Editing a nanobody against a polyketide cyclase

The target is a polyketide cyclase from Actinomycetes, or possibly one domain of it.

Target sequence: MHLFECEAIFEAEPAAVWAVWTDVARWHEWDVSKEIARLDGPFQPGVSGWAKQRGTLGGSFTITVVEAGRRWVTECPMPMGKVIFDHVLEPVAGGRVRVVKKVDVEGGSAPLLRLLAPRMRREITESLAALESQVS

Starting nanobody, numbered sequentially along the chain: QVQLVEYGGGSVQAGGYLRLSCVASGSTSLILVMGWYRQAPGKERELVASISDAGATHYADSVKGRFTISRDNAKNTVYLQMNSLKPEDTAVYYCAALAPIRGFELYWGQGTQVTVSS

Co-folded model of the target and the binder:
């Protein structure tokens, strides 16, 4: 079930955004929503990490897709379900990049998770603004 | 760390009504979403209705227009007004709460039986 997506156009090269966005260990340095983040291996499919957002106890995630410089996907397990985050970089005219984060949910908890969409949208919108400041 | 207790179940004739309530206790300030699931014999639990701490609601198609979920945050209580009841609504109704305690945790009540006779 698709919940929502957030997007922004950055005055930055896609490679600069990729370098910052995929550096999981440094997320807490710029992403106001992240208190702790780590990746337990190289940035590639099948590798798991841990992240704690402000106001939560944190949780594991697993990288499931990496299309270098263009897209990466993570899955976060939930009771009776999961949350899927799809991260996309799309070059656009004028040396800019369209940055997209999509949120999908699956499983028996999906109807409850759907009601959290406004909270998640606010957090992701803030995260994208912080990412932009790192690359601009 | 969250306990949920359901009240208001019982037996009613088709076309009747019931009002369920669910009282939460424990770490209730962490609850983001509460809802009602139901389970008929031999079936999986299915969502009936849910409500967020901000008051947003969701209903299963089978109950839209007949059931209303509401929440009193000061009392940590969620209500389900069930109108125009049908025999198909017969099930054990479970209160559920979603809280971000270890990632996200889903808590359940013990359940309350609703029986709708023809």
């Amino acid at each position: 079930m698709h919940l929502f997506e957030c997007e922004a156009i950055f005055e930055a090269e896609p490679a600069a955004v990729w370098a910052v966005w995929t550096d999981v260990a440094r997320w807490h340095e710029w992403d106001v929503s992240k208190e702790i983040a780590r990746l337990d291996g190289p940035f590639q499919p099948g590798v798991s990490g841990w992240a704690k957002q402000r106001g939560t106890l944190g949780g594991s995630f697993t990288i499931t897709v990496v299309e270098a410089g263009r897209r990466w996907v993570t899955e976060c397990p939930m009771p009776m379900g999961k949350v899927i985050f799809d991260h996309v970089l799309e070059p656009v005219a004028g040396g800019r990049v369209r940055v997209v984060k999509k949120v999908d949910v699956e499983g028996g908890s999906a109807p409850l998770l759907r009601l959290l969409a406004p909270r998640m949208r606010r957090e992701i919108t803030e995260s994208l603004a912080a990412l932009e400041s790192q690359v601009s | 760390q969250v306990q949920l207790v359901e009240y208001g179940g019982g037996s009613v004739q088709a076309g009747g009504y019931l009002r369920l309530s669910c009282v939460a206790s424990g770490s209730t300030s962490l609850i983001l979403v509460m809802g009602w699931y139901r389970q008929a014999p031999g079936k999986e639990r299915e969502l009936v209705a849910s409500i967020s701490d901000a008051g947003a609601t969701h209903y299963a198609d089978s109950v839209k227009g007949r059931f209303t979920i509401s929440r009193d945050n000061a009392k940590n209580t969620v209500y389900l007004q069930m109108n125009s009841l049908k025999p198909e609504d017969t099930a054990v109704y479970y209160c559920a709460a979603l809280a971000p305690i270890r990632g996200f945790e889903l808590y359940w009540g013990q359940g309350t039986q609703v029986t709708v006779s023809s």

All structures here are computed, and every effect on binding is judged by scoring a predicted interface, with nothing measured.

The first mutant carries L32F, in CDR1 of the nanobody, where the leucine rests against L116 and R119 on a target helix. It is inferior by the score to the starting design, which remains the running best. The prediction cannot place this mutant confidently on the target, so there are no new contacts to read. Phenylalanine is hydrophobic like leucine, but its broad, rigid ring may fit poorly beside the helix.

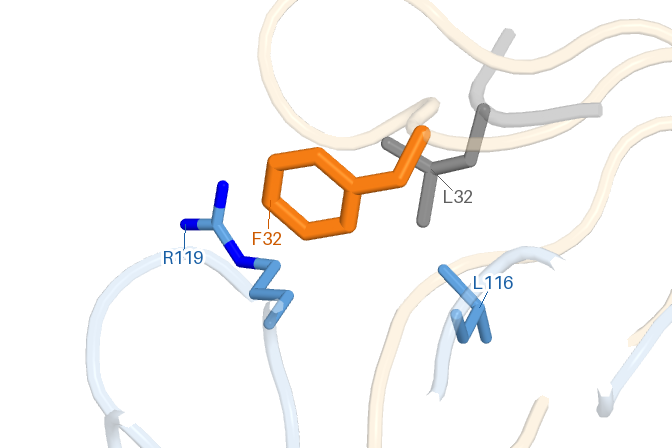
L32F beside target L116 and R119, with the old side chain in gray, the new one in orange and the target's residues in blue. Dashes in these pictures mark polar contacts in a single prediction; a bond that most other predictions lack is treated as absent in the text.

The next mutant combines T57L in CDR2 with I101L and L106I in CDR3. The binder's T57 only grazes target L115, its I101 lies against target L57, and its L106 sits on target P79. By the score, this combination is inferior to the start. No reliable binding position emerges, and the loss cannot be assigned to one edit. Two of the three merely move a branch within a side chain, though even that can matter on a close-fitting surface.

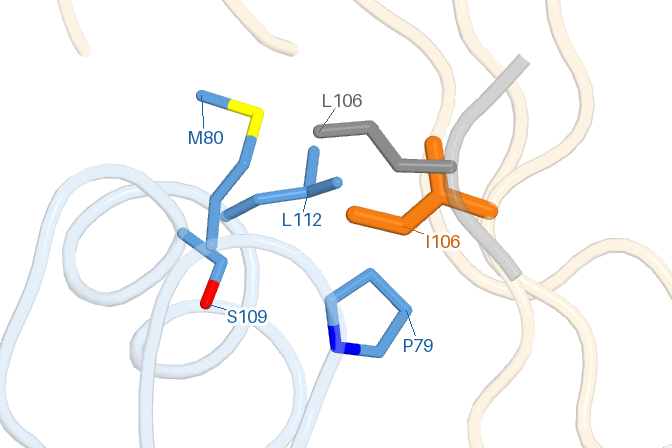
L106I with target P79, M80, S109 and L112.

L106I appears again, now paired with S52A in CDR2. The old serine touches target L115, and the old leucine touches target P79. The pair is inferior by the score, and the start stays in place. Again the modelled complex is too uncertain to interpret. L106I is common to this mutant and the previous one, which makes it a suspect, but removing the serine's hydroxyl could also be costly.

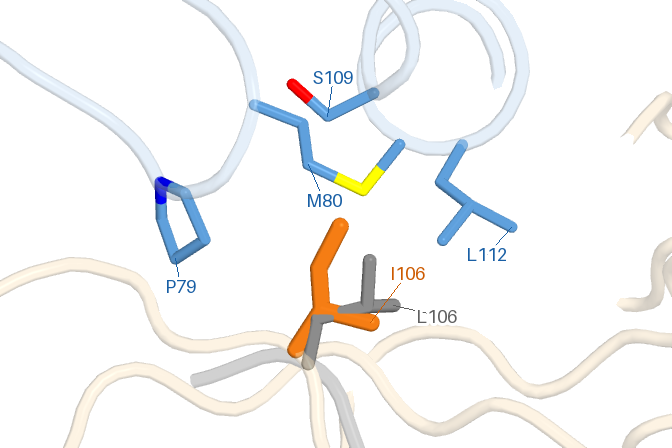
L106I near target P79, M80, S109 and L112.

V33Y, S52V and P100Y enlarge one residue in each CDR. The binder's V33 nestles among target L112, L115 and L116, its S52 meets target L115, and its P100 meets target T56. The score rates this mutant inferior to the start, and its placement on the target is unresolved. A tyrosine may be too much for the space among three leucines, although either of the other edits could be responsible.

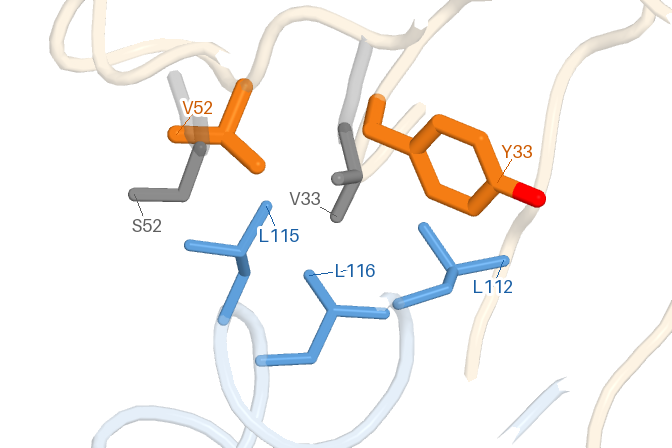
V33Y and S52V with target L112, L115 and L116.

L98I changes a single CDR3 residue, a leucine that contacts target L112, L113 and L116. The result is inferior by the score, so the start is still the running best. The prediction finds no convincing way to dock it. Isoleucine has the same atoms as leucine but branches closer to the backbone, which suggests that this hydrophobic patch is sensitive to shape as well as greasiness.

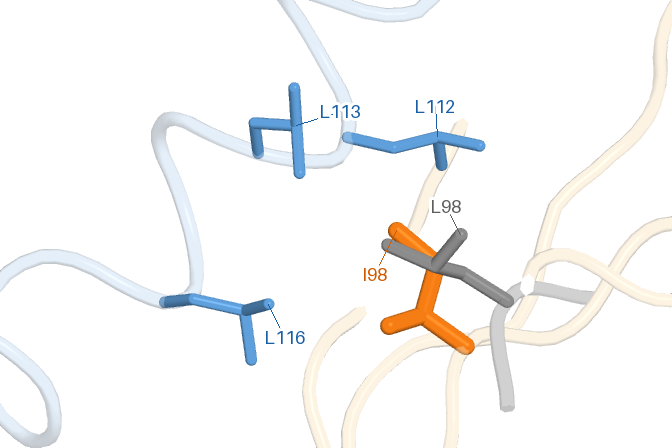
L98I with target L112, L113 and L116.

Another mutant brings together V33F, H58Y and I101M. The valine sits in the target's leucine cluster, the histidine in CDR2 hydrogen-bonds to target R114, and the isoleucine leans on target L57. Against the start, it is inferior by the score. It yields no dependable complex. A ring at binder position 33 may again cause crowding, but the histidine's hydrogen bond is also at risk, and the effects cannot be separated.

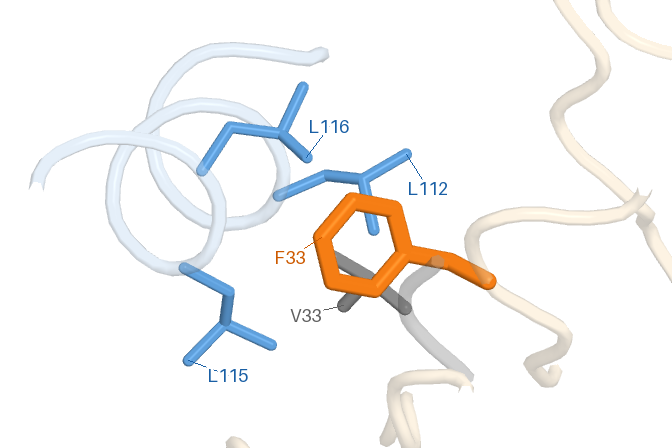
V33F with target L112, L115 and L116.

P100K and F104L both fall in CDR3. The proline contacts target T56, while the phenylalanine lies against target M78 and L116. This mutant is superior by the score and becomes the running best, carrying both edits forward.

The new lysine still touches target T56, and the new leucine still reaches target M78 and L116. Nearby, binder I101 loses its hold on target L57, and binder G103 loses a backbone hydrogen bond with target G58. These contacts do not explain the gain. Removing a rigid proline and a bulky ring may let the loop settle more comfortably, but neither edit is tested alone.

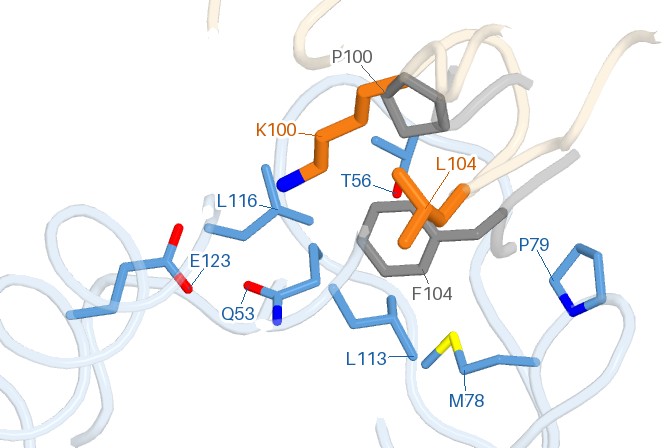
F104L and P100K with target Q53, T56, M78, P79, L113, L116 and E123.

V33I adds one carbon to the binder valine that sits among target L112, L115 and L116. By the score it is far inferior to the running best, and it is dropped. The nanobody no longer has a well-defined position on the target. Because this edit stands alone, it is the clearest evidence about the site. Valine probably fills the available room already, which would also fit the results of the tyrosine and phenylalanine mutants.

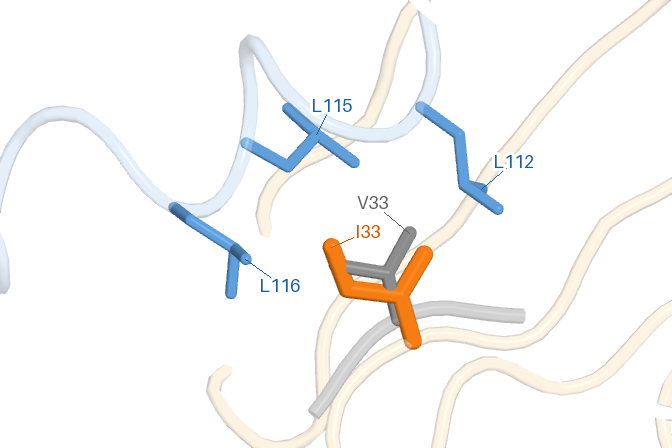
V33I with target L112, L115 and L116.

L106P replaces a CDR3 leucine that, in the running best, covers both P79 and M80 of the target. The mutant comes out far inferior by the score and is set aside. No trustworthy complex is predicted. Proline shortens the side chain, removes a backbone NH and restricts the loop, so it may spoil both the contact and the conformation that supports it.

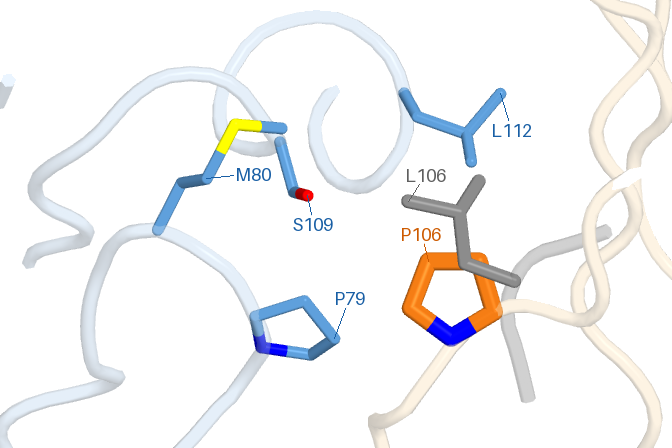
L106P with target P79, M80, S109 and L112.

I101V, L104S and L106I are all CDR3 edits. The binder's I101 now only brushes target G55 and T56, whereas L104 contacts target M78 and L116, and L106 contacts target P79 and M80. Together the edits are far inferior by the score, and none is kept. The docking is again uncertain. A small polar serine is a plausible mismatch for a methionine and leucine surface, but L106I is present too, so the cause stays open.

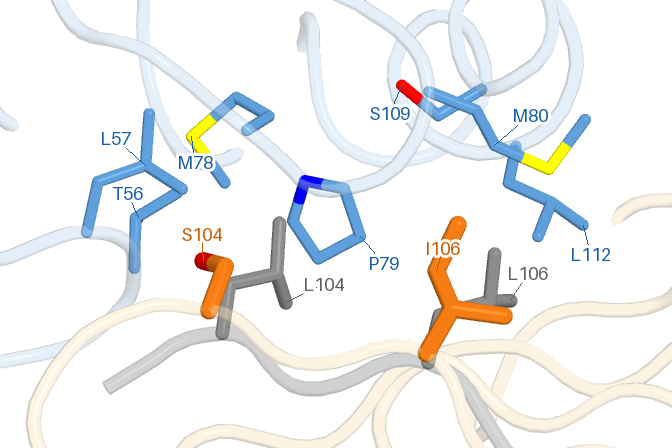
L106I and L104S with target T56, L57, M78, P79, M80, S109 and L112.

A54E puts an acidic side chain in CDR2, in place of an alanine that makes no consistent contact with the target. The score finds this mutant superior, and it takes over as the running best, with P100K and F104L retained.

The glutamate forms salt bridges with target R119 and R122. These arginines lie about one helical turn apart, so a single carboxylate can reach both. The predicted gain probably comes from pairing with those positive charges, from a position that had no contact to give up.

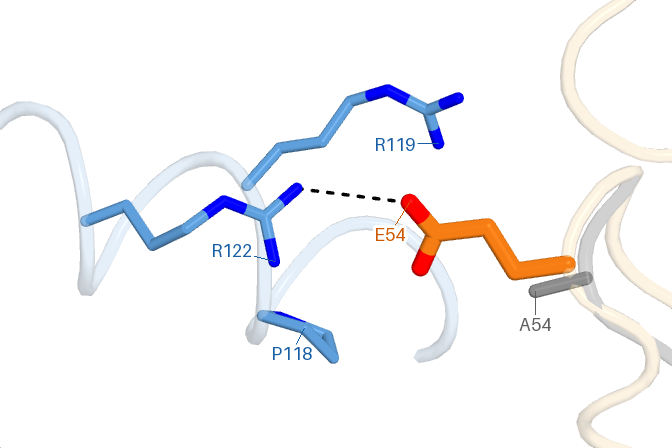
A54E with target P118, R119 and R122.

The next set is L32I in CDR1 with S50T and I51R in CDR2. The leucine rests on target L116, the serine lightly touches target P111, L112 and L115, and the isoleucine just reaches target L115. This mutant is far inferior by the score, leaving the running best unchanged.

Here the contacts can be read. Binder I32 keeps target L116, T50 sits more firmly on target L112 and L115, and R51 still only skims target L115. Nothing in that accounts for so large a drop. Position 51 usually points into a nanobody's core, so an arginine there might disturb the support for CDR2, but that is conjecture.

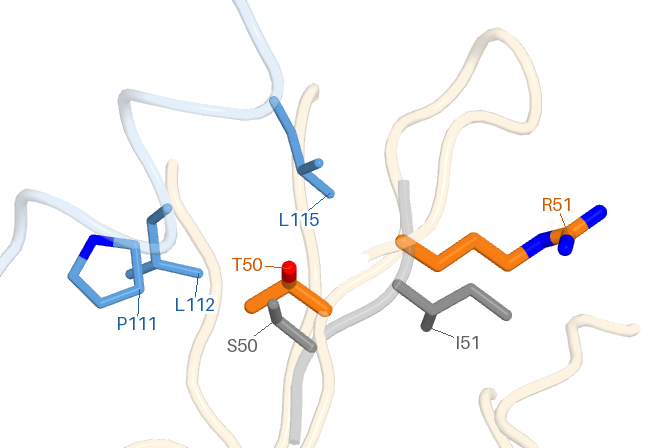
S50T and I51R with target P111, L112 and L115.

E105Y swaps a CDR3 glutamate that makes only glancing contact with target P79. It proves inferior by the score and is not carried forward. The tyrosine engages P79 no more closely, while binder L98 loses its contact with target L113. The ring seems to add nothing at the interface and may nudge the loop away from the leucine patch.

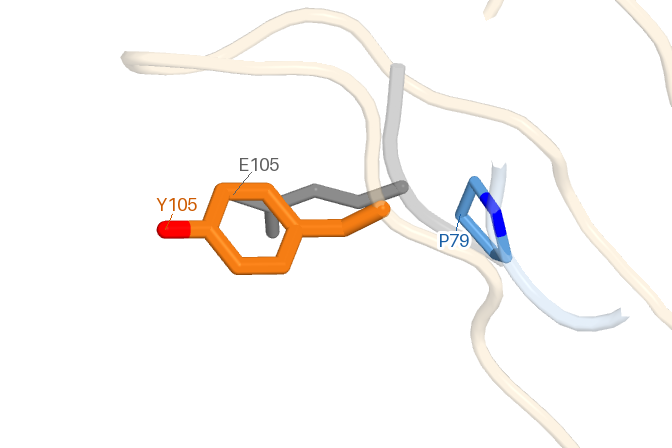
E105Y beside target P79.

A56S in CDR2 is combined with R102K and L104M in CDR3. The alanine grazes target L115, the arginine lies against target L57, and the leucine contacts target M78 and L116. By the score this mutant is superior, and all three edits enter the running best.

Binder S56 lightly touches target L115 and P118, and K102 has no lasting contact. M104 gives up target L116, keeps M78 and gains T56 and P79. The flexible methionine may follow this uneven surface better than leucine does, though the credit belongs to the three edits as a group.

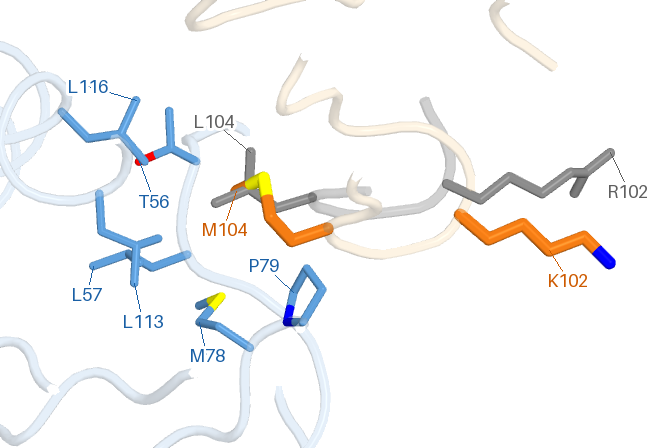
L104M and R102K with target T56, L57, M78, P79, L113 and L116.

S52L places a larger hydrophobic residue where the binder's serine meets target L115. The outcome is far inferior by the score, and the edit is discarded. The prediction gives no credible docked arrangement. Leucine against leucine sounds attractive, but there may be too little room. Mutants with alanine or valine here also lost ground, alongside other edits, so serine's hydroxyl could matter as well as its size.

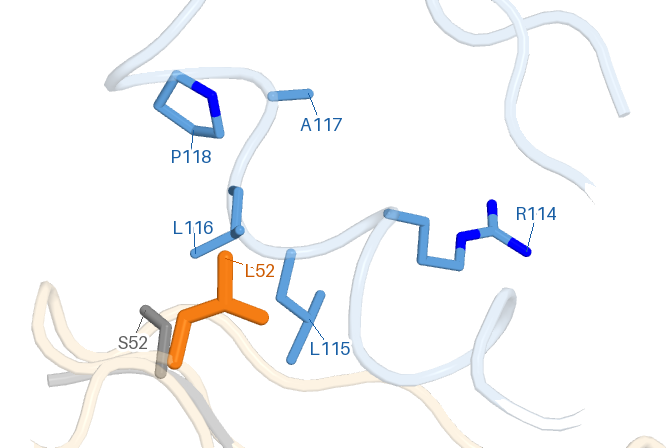
S52L, overlaid on the earlier design's pose, with target R114, L115, L116, A117 and P118.

The best design overall differs from the start by A54E, A56S, P100K, R102K and F104M. It is far superior to the start by the score, although its predicted interface is only moderately confident.

Final sequence: QVQLVEYGGGSVQAGGYLRLSCVASGSTSLILVMGWYRQAPGKERELVASISDEGSTHYADSVKGRFTISRDNAKNTVYLQMNSLKPEDTAVYYCAALAKIKGMELYWGQGTQVTVSS

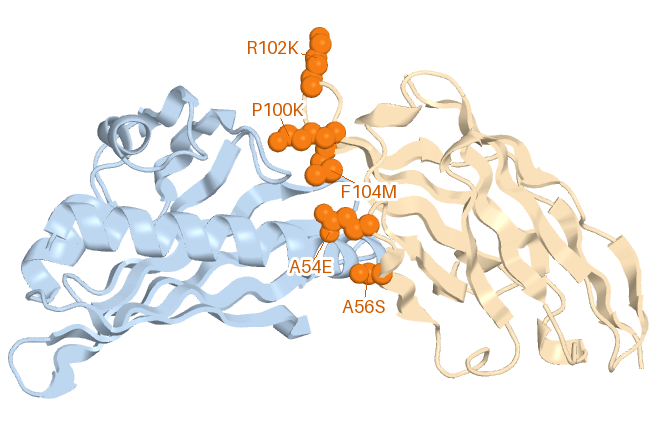
The whole final complex, with the target in pale blue, the binder in pale orange and side chains that differ from the start as orange spheres.

For this target, the predictions favor a close hydrophobic fit around its helical leucines, L112, L113, L115 and L116. The binder supplies that with L32, V33 and L98, plus a small serine at 52. Its framework helps too: L47 meets target P111, and Y37 touches target L112 while hydrogen-bonding to the backbone of target G108.

Beside that patch, the predictions favor polar partners for the target's arginines. Binder D53 pairs with target R119, E54 pairs with R119 and R122, and H58 hydrogen-bonds to R114. Target M78, P79 and M80 are best covered by hydrophobic side chains, here binder M104, L106 and W108. Binder K100 rests on target T56 and hydrogen-bonds to the backbone of G55.

The predictions disfavor extra bulk at binder positions 33 and 52, phenylalanine at 32, isoleucine at 98, tyrosine at 105 and proline at 106. Isoleucine at 106 is also suspect, though it is never tested alone. On the whole, they favor preserving the fit against the leucines while adding complementary charge at its edge.